Designing a minibinder against Group-specific protein

The target was Group-specific protein, possibly a single domain of it: MITVDNYIDSIKANLEKHSDLLVGNLKNITTYNYFSEIDLLDFTAFIEPTNFEISIRMFSMDREANEVFYEGNDTTVFAGSVDVISDVTYYQLIDNSLDDFLDNFYEENYPAIYELEQKAFTDWFGQCWKKSGGDILSLPSFFVFHDDTKSYELKNNQWIDDEEKWS

The starting design was: MPKFNFTEEEIEKLRELFKEFVEAVESGASEKEIAKALAKVLNNVPGSSKGEKRRRREPLWVLQRAYELGSDIDRLRARFEELIDEP

Computed backbone of the complex, before any changes:
């Protein structure tokens, strides 16, 4: 029988299977030669809840909330964006159809289940970020869900209003 | 229906930039040039604040991801028009 606790525990276990990949990719990202016009890094998580998949893309941003691009010829300079992980499965249905899961379990436990999911993804990413050496980067760096009004400040381990990160 | 609430001027600008992106794809431009053209679309998504600007552009990033996963340009164009014309 599915419960909120065993659902969240399953998510955590599945994410852990991908921790080495995430750490390795983040470690590589920390070595980039960032273009001087970049003001912050935005790690945006895209959740596909019908497939139970998470993808994370890093965007190099300026303080005007524009993605930054480098148009020069130095191939060692980084700007733009890059996938960090793609289509990582965080849960597998066992005994339920997707409709039954959504209508009879997830919706009945919303919004608490959603908050617990966000915490699981955020804690996982934050731990991998620290293992990768991400805190060495001077660029302010954030983890954010694609539709959220709050951003997780990776150095300070706190959620802030998304509007605050641009100043 | 509080979709994006773009003004007609904003929609026209976004359509012009999207047309440039489509032209880059259809002319066989490099992946770097195609990504830059799409990013110009994304950077011109307006908002009343910087946070709103970021949130409004992220649905358009879904279009970029669909393209990267092999969606053809006609499907991507249809998705773009749905997103900017939603009332």
């Amino acid at each position: 029988m599915i419960t909120v606790d065993n659902y969240i525990d399953s998510i955590k276990a599945n994410l852990e299977k991908h921790s080495d990949l995430l750490v390795g990719n983040l470690k590589n990202i920390t070595t980039y030669n960032y273009f001087s016009e970049i003001d912050l890094l935005d790690f945006t998580a895209f959740i596909e809840p019908t497939n139970f998949e998470i993808s994370i893309r890093m965007f190099s941003m300026d303080r005007e909330a524009n993605e930054v691009f480098y148009e020069g010829n130095d191939t060692t300079v980084f700007a733009g964006s890059v996938d960090v992980i793609s289509d990582v499965t965080y849960y597998q249905l066992i005994d339920n159809s997707l409709d039954d899961f959504l209508d009879n379990f997830y919706e009945e436990n919303y919004p608490a289940i959603y908050e617990l999911e966000q915490k699981a993804f955020t804690d996982w990413f934050g731990q991998c970020w620290k293992k990768s050496g991400g805190d060495i980067l001077s660029l302010p760096s954030f983890f954010v869900f694609h539709d959220d009004t709050k951003s997780y400040e990776l150095k300070n381990n706190q959620w802030i209003d998304d509007e605050e990160k641009w100043s | 229906m509080p979709k994006f609430n773009f003004t007609e001027e904003e929609i026209e600008k976004l359509r012009e930039l999207f047309k440039e992106f489509v032209e880059a794809v259809e002319s066989g431009a490099s992946e770097k040039e195609i990504a830059k053209a799409l990013a110009k679309v994304l950077n011109n998504v307006p908002g009343s604040s910087k946070g709103e600007k970021r949130r409004r552009r992220e649905p358009l990033w879904v279009l970029q991801r669909a393209y990267e996963l092999g969606s053809d340009i006609d499907r991507l164009r249809a998705r773009f028009e749905e997103l900017i014309d939603e009332p």

All structures and binding changes here were predicted by computation, not observed in experiments.

1. The first mutant carried L69K, in binder helix 3, where the leucine only grazed target D87. The substitution was predicted to boost binding over the starting design and was carried forward. The lysine formed a salt bridge with D87, which probably made better use of that acidic neighbor than a hydrocarbon side chain could.

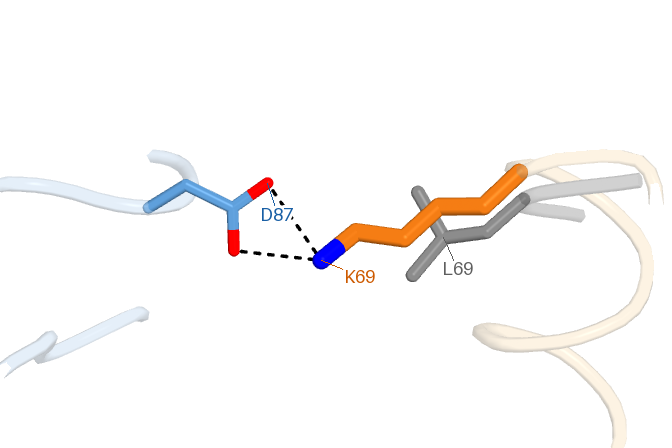
L69K beside target D87, with the old side chain in gray, the new one in orange and the target in blue. Dashes in these pictures mark polar contacts in a single prediction; the discussion ignores those that don't recur across predictions.

2. K50R, in helix 3, replaced a lysine that paired with target E64, hydrogen-bonded to the target R63 backbone and lay against target W166. Predicted binding diminished relative to the best design so far, so K50 stayed. Arginine kept the backbone bond but lost the E64 salt bridge, suggesting that this site depended on geometry as well as charge.

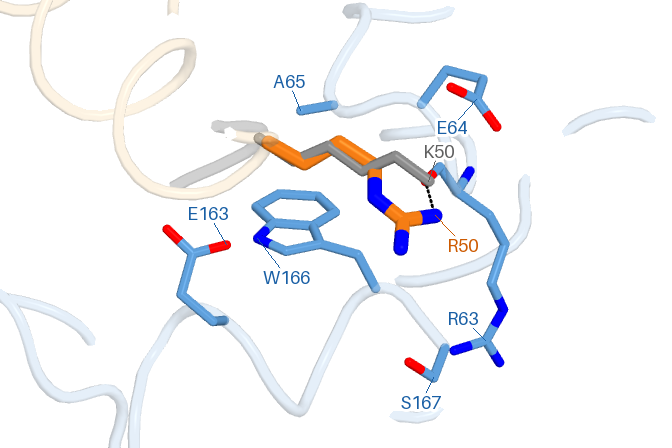
K50R among target R63, E64, A65 and W166.

3. K32L+E68Y changed a helix 2 lysine that brushed target Y70 and a helix 3 glutamate that formed a salt bridge with target R57, close to target D83. The pair was predicted to diminish binding sharply and was dropped. Neither new residue held a steady target contact, and binder S49 and G51 lost their hydrogen bonds to target E163. That wider disruption may explain the cost, which could not be assigned to either substitution alone.

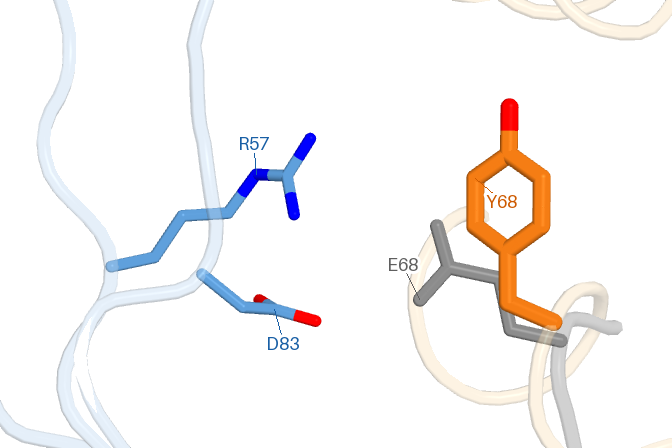
E68Y with target R57 and D83.

4. N43D altered a helix 2 asparagine that rested against target N66 and E67 and hydrogen-bonded to the E67 backbone. Modelled binding was diminished, and N43 was retained. Aspartate preserved the hydrogen bond but put a negative charge beside E67, so repulsion was a likely cause.

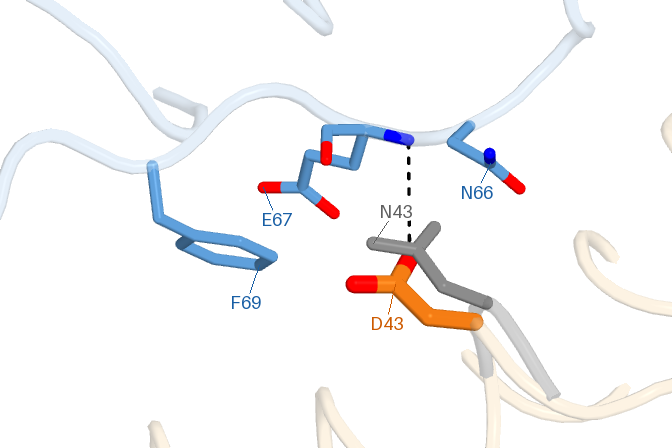
N43D near target N66, E67 and F69.

5. P59R replaced a helix 3 proline that had no lasting contact with the target. With a predicted boost in binding, this mutant became the best design so far. The arginine formed a salt bridge with target D147, and neighboring binder E58 gained a hydrogen bond to target H146. The charge pairing probably helped, and removing a proline may also have steadied the helix.

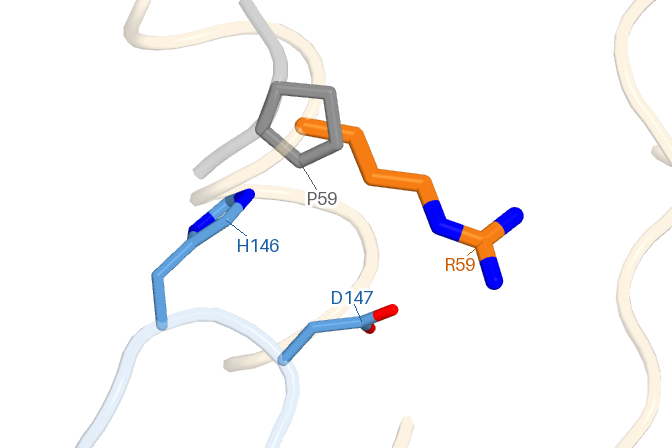
P59R beside target H146 and D147.

6. I11R+E58S combined a substitution in helix 1, where I11 made no steady target contact, with one in helix 3, where E58 hydrogen-bonded to target H146 and the target D147 backbone. Together they were predicted to boost binding, and both joined L69K+P59R. R11 stayed out of contact, S58 sat against H146, and binder R54 gained contacts with target V144 and the H146 backbone. A small, neutral residue at 58 may have let R54 settle into this acidic region, although neither substitution was tested alone.

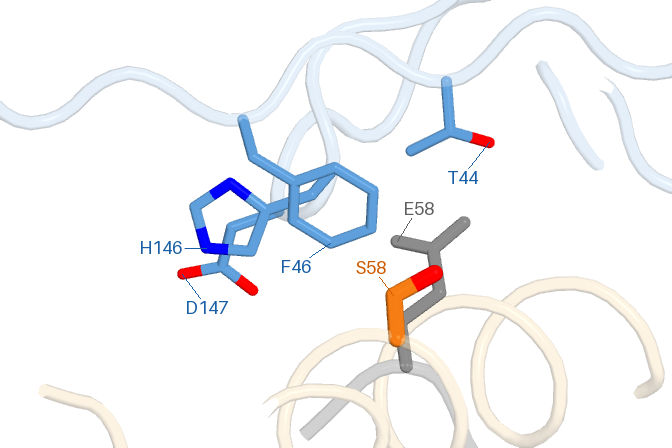
E58S with target T44, F46, H146 and D147.

7. R54N changed a helix 3 arginine with an extensive network on the target: a salt bridge to D162, hydrogen bonds to the H146 and D148 backbones, and packing against V144 and W166. The mutant showed diminished predicted binding and was set aside. Asparagine kept only the W166 contact, presumably lacking the reach and charge for the rest. Binder R57 also lost its salt bridge to target E67.

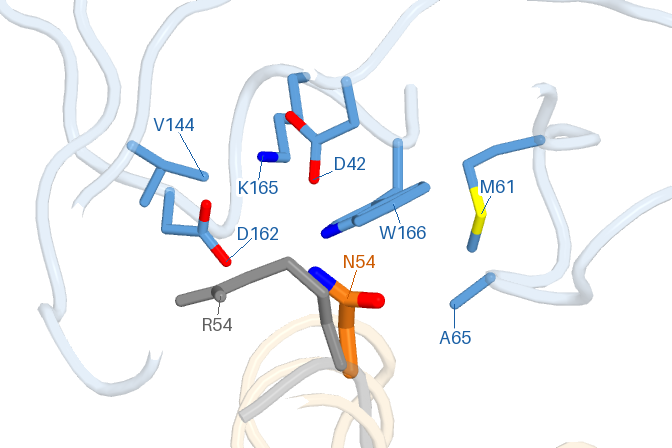
R54N among target V144, D162, K165 and W166.

8. V62L enlarged a helix 3 valine that did not consistently touch the target. Predicted binding was essentially unchanged, so V62 remained. Leucine reached target F46, but this extra hydrophobic contact apparently brought little net benefit.

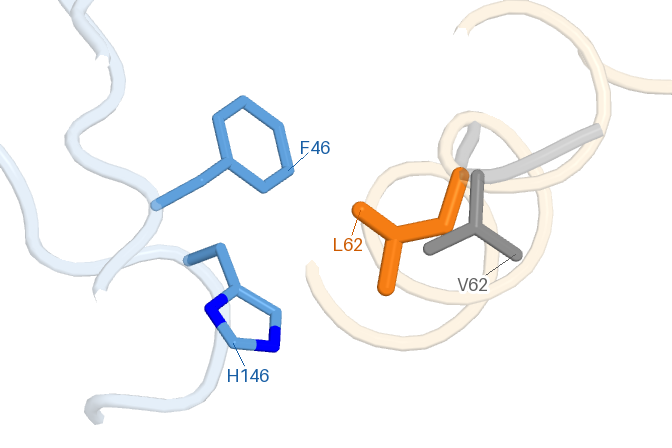
V62L near target F46 and H146.

9. K36R+W61Y replaced a helix 2 lysine that lay against target E71 in a salt bridge, and a helix 3 tryptophan that rested on target F46, R57 and F59. The combination was expected to diminish binding and was not kept. R36 held the salt bridge without the packing, while Y61 retained the tryptophan's partners and added a hydrogen bond to target R57. The smaller ring may have covered this patch less well, but the contacts did not show which substitution was responsible.

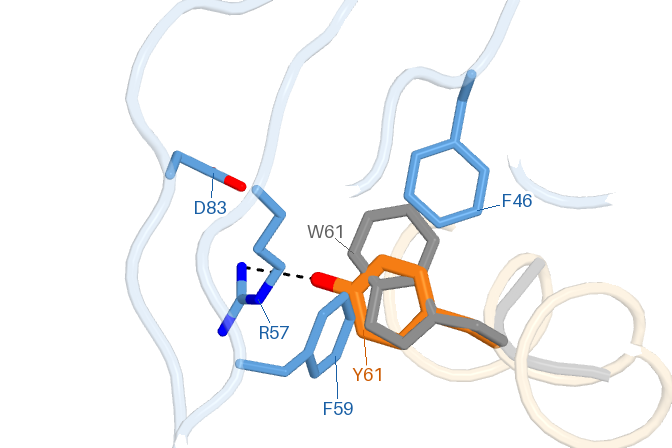
W61Y against target F46, R57 and F59.

10. K36R+R54N again changed the lysine paired with target E71, this time alongside the arginine paired with target D162. Computed binding diminished against the best design so far, and neither was adopted. R36 kept its salt bridge, N54 touched only target W166, and binder R57 lost its pairing with target E67. R54N had been unfavorable alone, so it could account for this result without any cost from K36R.

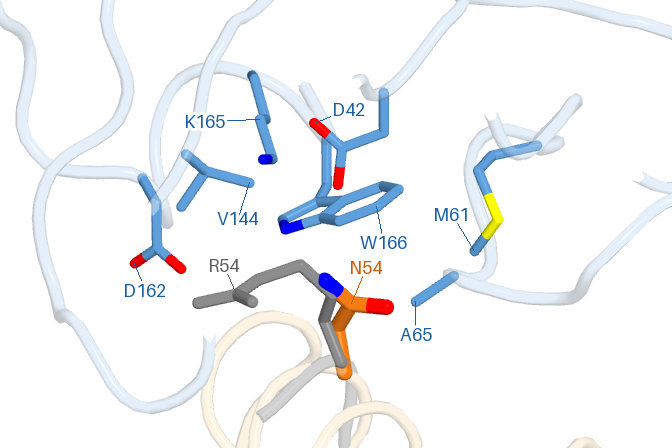
R54N in the double mutant, with target V144, D162 and W166.

11. R54S put a small polar residue in place of the arginine that reached target D162 and the target loop from H146 to D148. It was predicted to diminish binding, so the arginine stayed. Serine touched only target W166. New packing elsewhere, including binder R57 on target M61 and binder V62 on target F46, apparently could not replace the lost polar network.

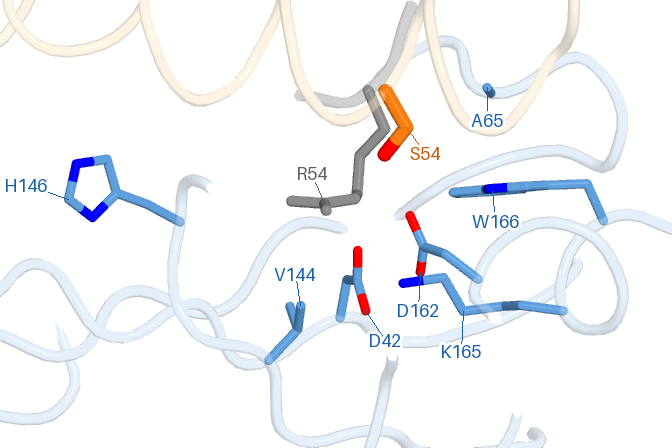
R54S with target V144, H146, D162 and W166.

12. R54G+R55F removed adjacent helix 3 arginines that both formed salt bridges with target D162; R55 also leaned on target D147 and T149. The prediction was for diminished binding, and the mutant was discarded. G54 only skimmed target A65 and W166, while F55 lay along target D147, D148 and T149. Leaving D162 without these partners probably mattered, and glycine may have loosened the helix, but the effects were not separated.

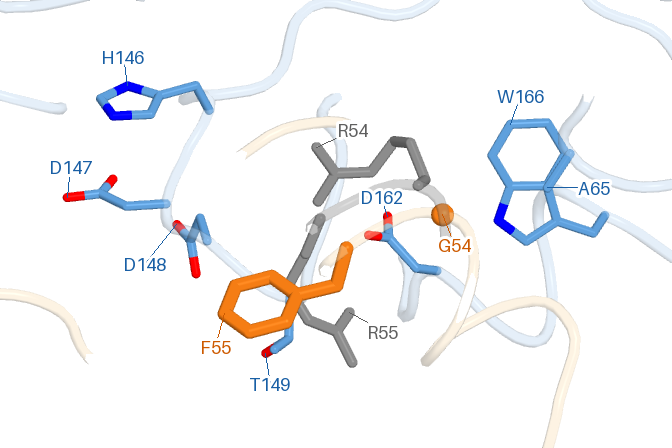
R54G+R55F near target D147, D148, T149, D162 and W166.

13. R54L introduced a hydrophobic side chain where arginine had lain against target V144 and W166 and paired with target D162. Predicted binding diminished greatly, and R54 was kept. Leucine retained only the W166 contact, and binder S49 and G51 lost their hydrogen bonds to target E163. That additional loss may be why leucine fared worse than asparagine or serine.

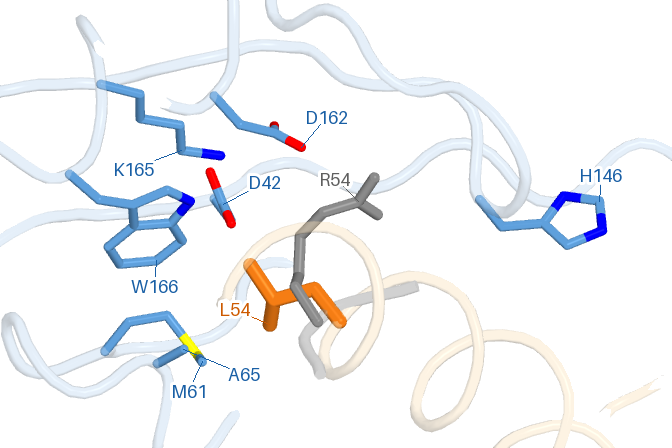
R54L among target H146, D162, K165 and W166.

14. G51F added a bulky ring near the start of helix 3, where glycine hydrogen-bonded through its backbone to target E163. This was predicted to diminish binding severely, leaving the best design so far unchanged. The backbone bond survived, and phenylalanine contacted target T149, D162 and E163, but binder R55 lost its hold on T149 and its salt bridge to D162. The ring seemed to have crowded out the arginine.

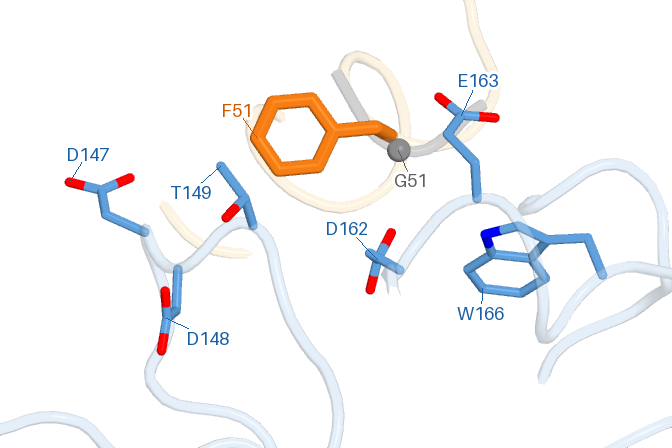
G51F beside target T149, D162 and E163.

15. R55Q neutralized the helix 3 arginine that paired with target D162 and touched target D147 and T149. Modelled binding was strongly diminished, so R55 stayed. Glutamine hydrogen-bonded to the D147 backbone but could not form the salt bridge, and binder R54 lost packing against target V144 and D162. R55 therefore probably helped position its neighbor as well as supplying charge.

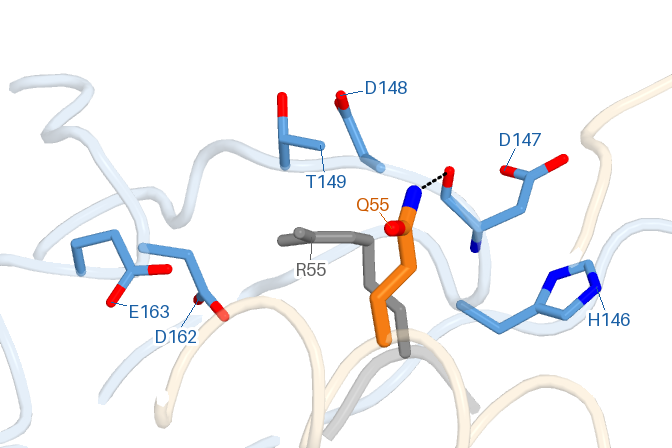
R55Q with target D147, T149 and D162.

16. Q64S shortened a helix 3 glutamine in marginal contact with target R57 and S81. Binding was predicted to stay about level, and the substitution was not carried forward. Serine made no steady target contact. Binder R55 gained a salt bridge to target E163, while binder E68 lost both its pairing with target R57 and its unfavorable proximity to target D83, so gains and losses may have cancelled.

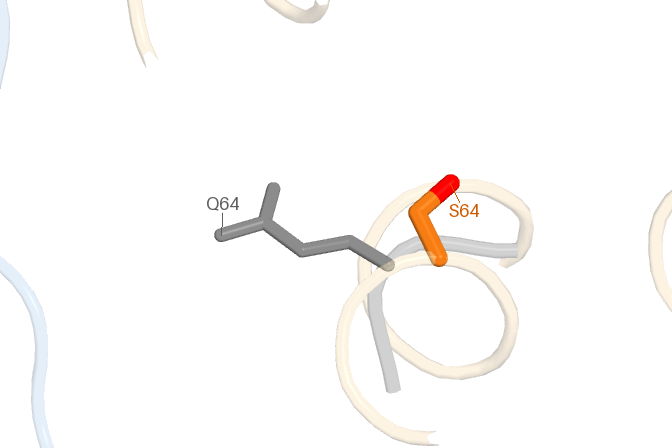
Q64S, with the old binder laid onto the new pose.

17. S49E+K69D placed acids at a loop serine that hydrogen-bonded to target E163 and at the helix 3 lysine paired with target D87. The pair diminished predicted binding and was rejected. E49 sat against the like-charged E163 without the serine's hydrogen bond, and D69 lost contact with the target. Both plausibly suffered from facing acidic residues, though their separate contributions were unknown.

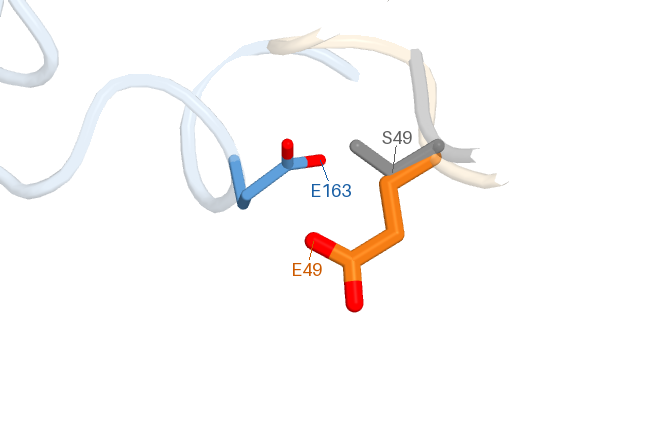
S49E beside target E163.

18. R54Y substituted an aromatic ring for the arginine linking target D162 with the target H146 and D148 backbones. It was predicted to diminish binding by a large margin and was not adopted. Tyrosine hydrogen-bonded to target D42 and contacted target M61 and W166, but the arginine's polar network disappeared. As with leucine, binder S49 and G51 also lost their bonds to target E163, suggesting that the start of the helix had shifted.

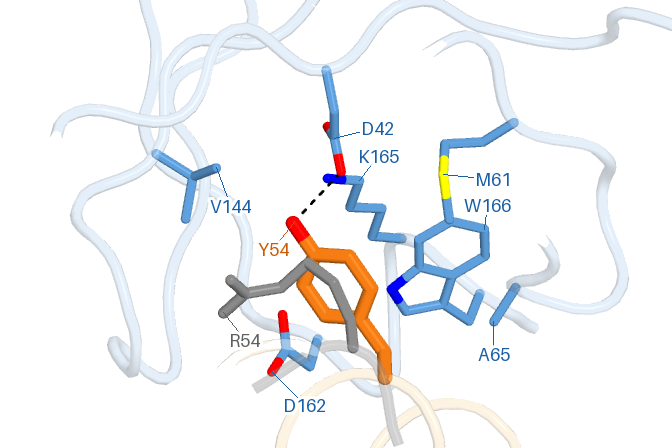
R54Y among target D42, M61, D162 and W166.

The best design overall was mutant 6, carrying I11R+E58S+P59R+K69 from L69K. It was predicted to bind far better than the starting design, with a confidently modelled interface: MPKFNFTEEEREKLRELFKEFVEAVESGASEKEIAKALAKVLNNVPGSSKGEKRRRRSRLWVLQRAYEKGSDIDRLRARFEELIDEP

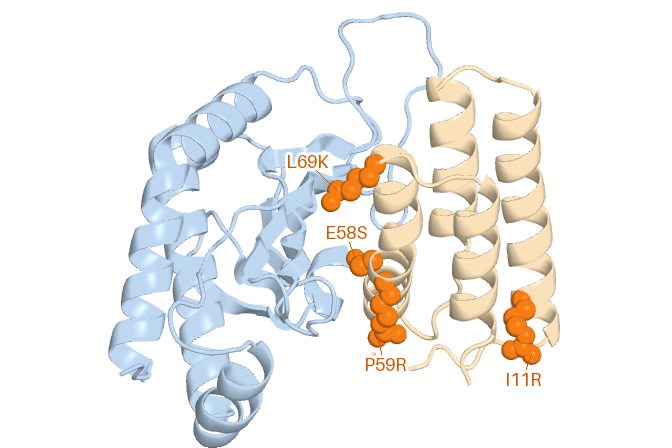
The final complex, with the target in pale blue, the binder in pale orange and the side chains changed from the start as orange spheres.

Against this target, the predictions favored a binder whose helix 3 presented well-placed positive charges to acidic residues. Binder positions 54 and 55 did best with arginine, both pairing with target D162, and no small, polar, aliphatic or aromatic replacement tried at 54 matched it. Binder R59 and K69 added salt bridges to target D147 and D87, each with its own predicted boost. At binder position 50, lysine suited target E64 better than arginine did.

Around those charges, the predictions favored small or neutral binder residues: S49 and G51 at target E163, N43 at target E67, and S58 at target H146, although S58 was tested only with I11R. Binder W61 on the target's F46 and F59 patch, binder K36 at target E71 and binder E68 at target R57 also seemed worth keeping, on evidence from double mutants alone. The changes to avoid were new acids facing target acids, bulk at binder position 51, and anything that traded the arginine network or the hydrogen bonds to target E163 for extra packing.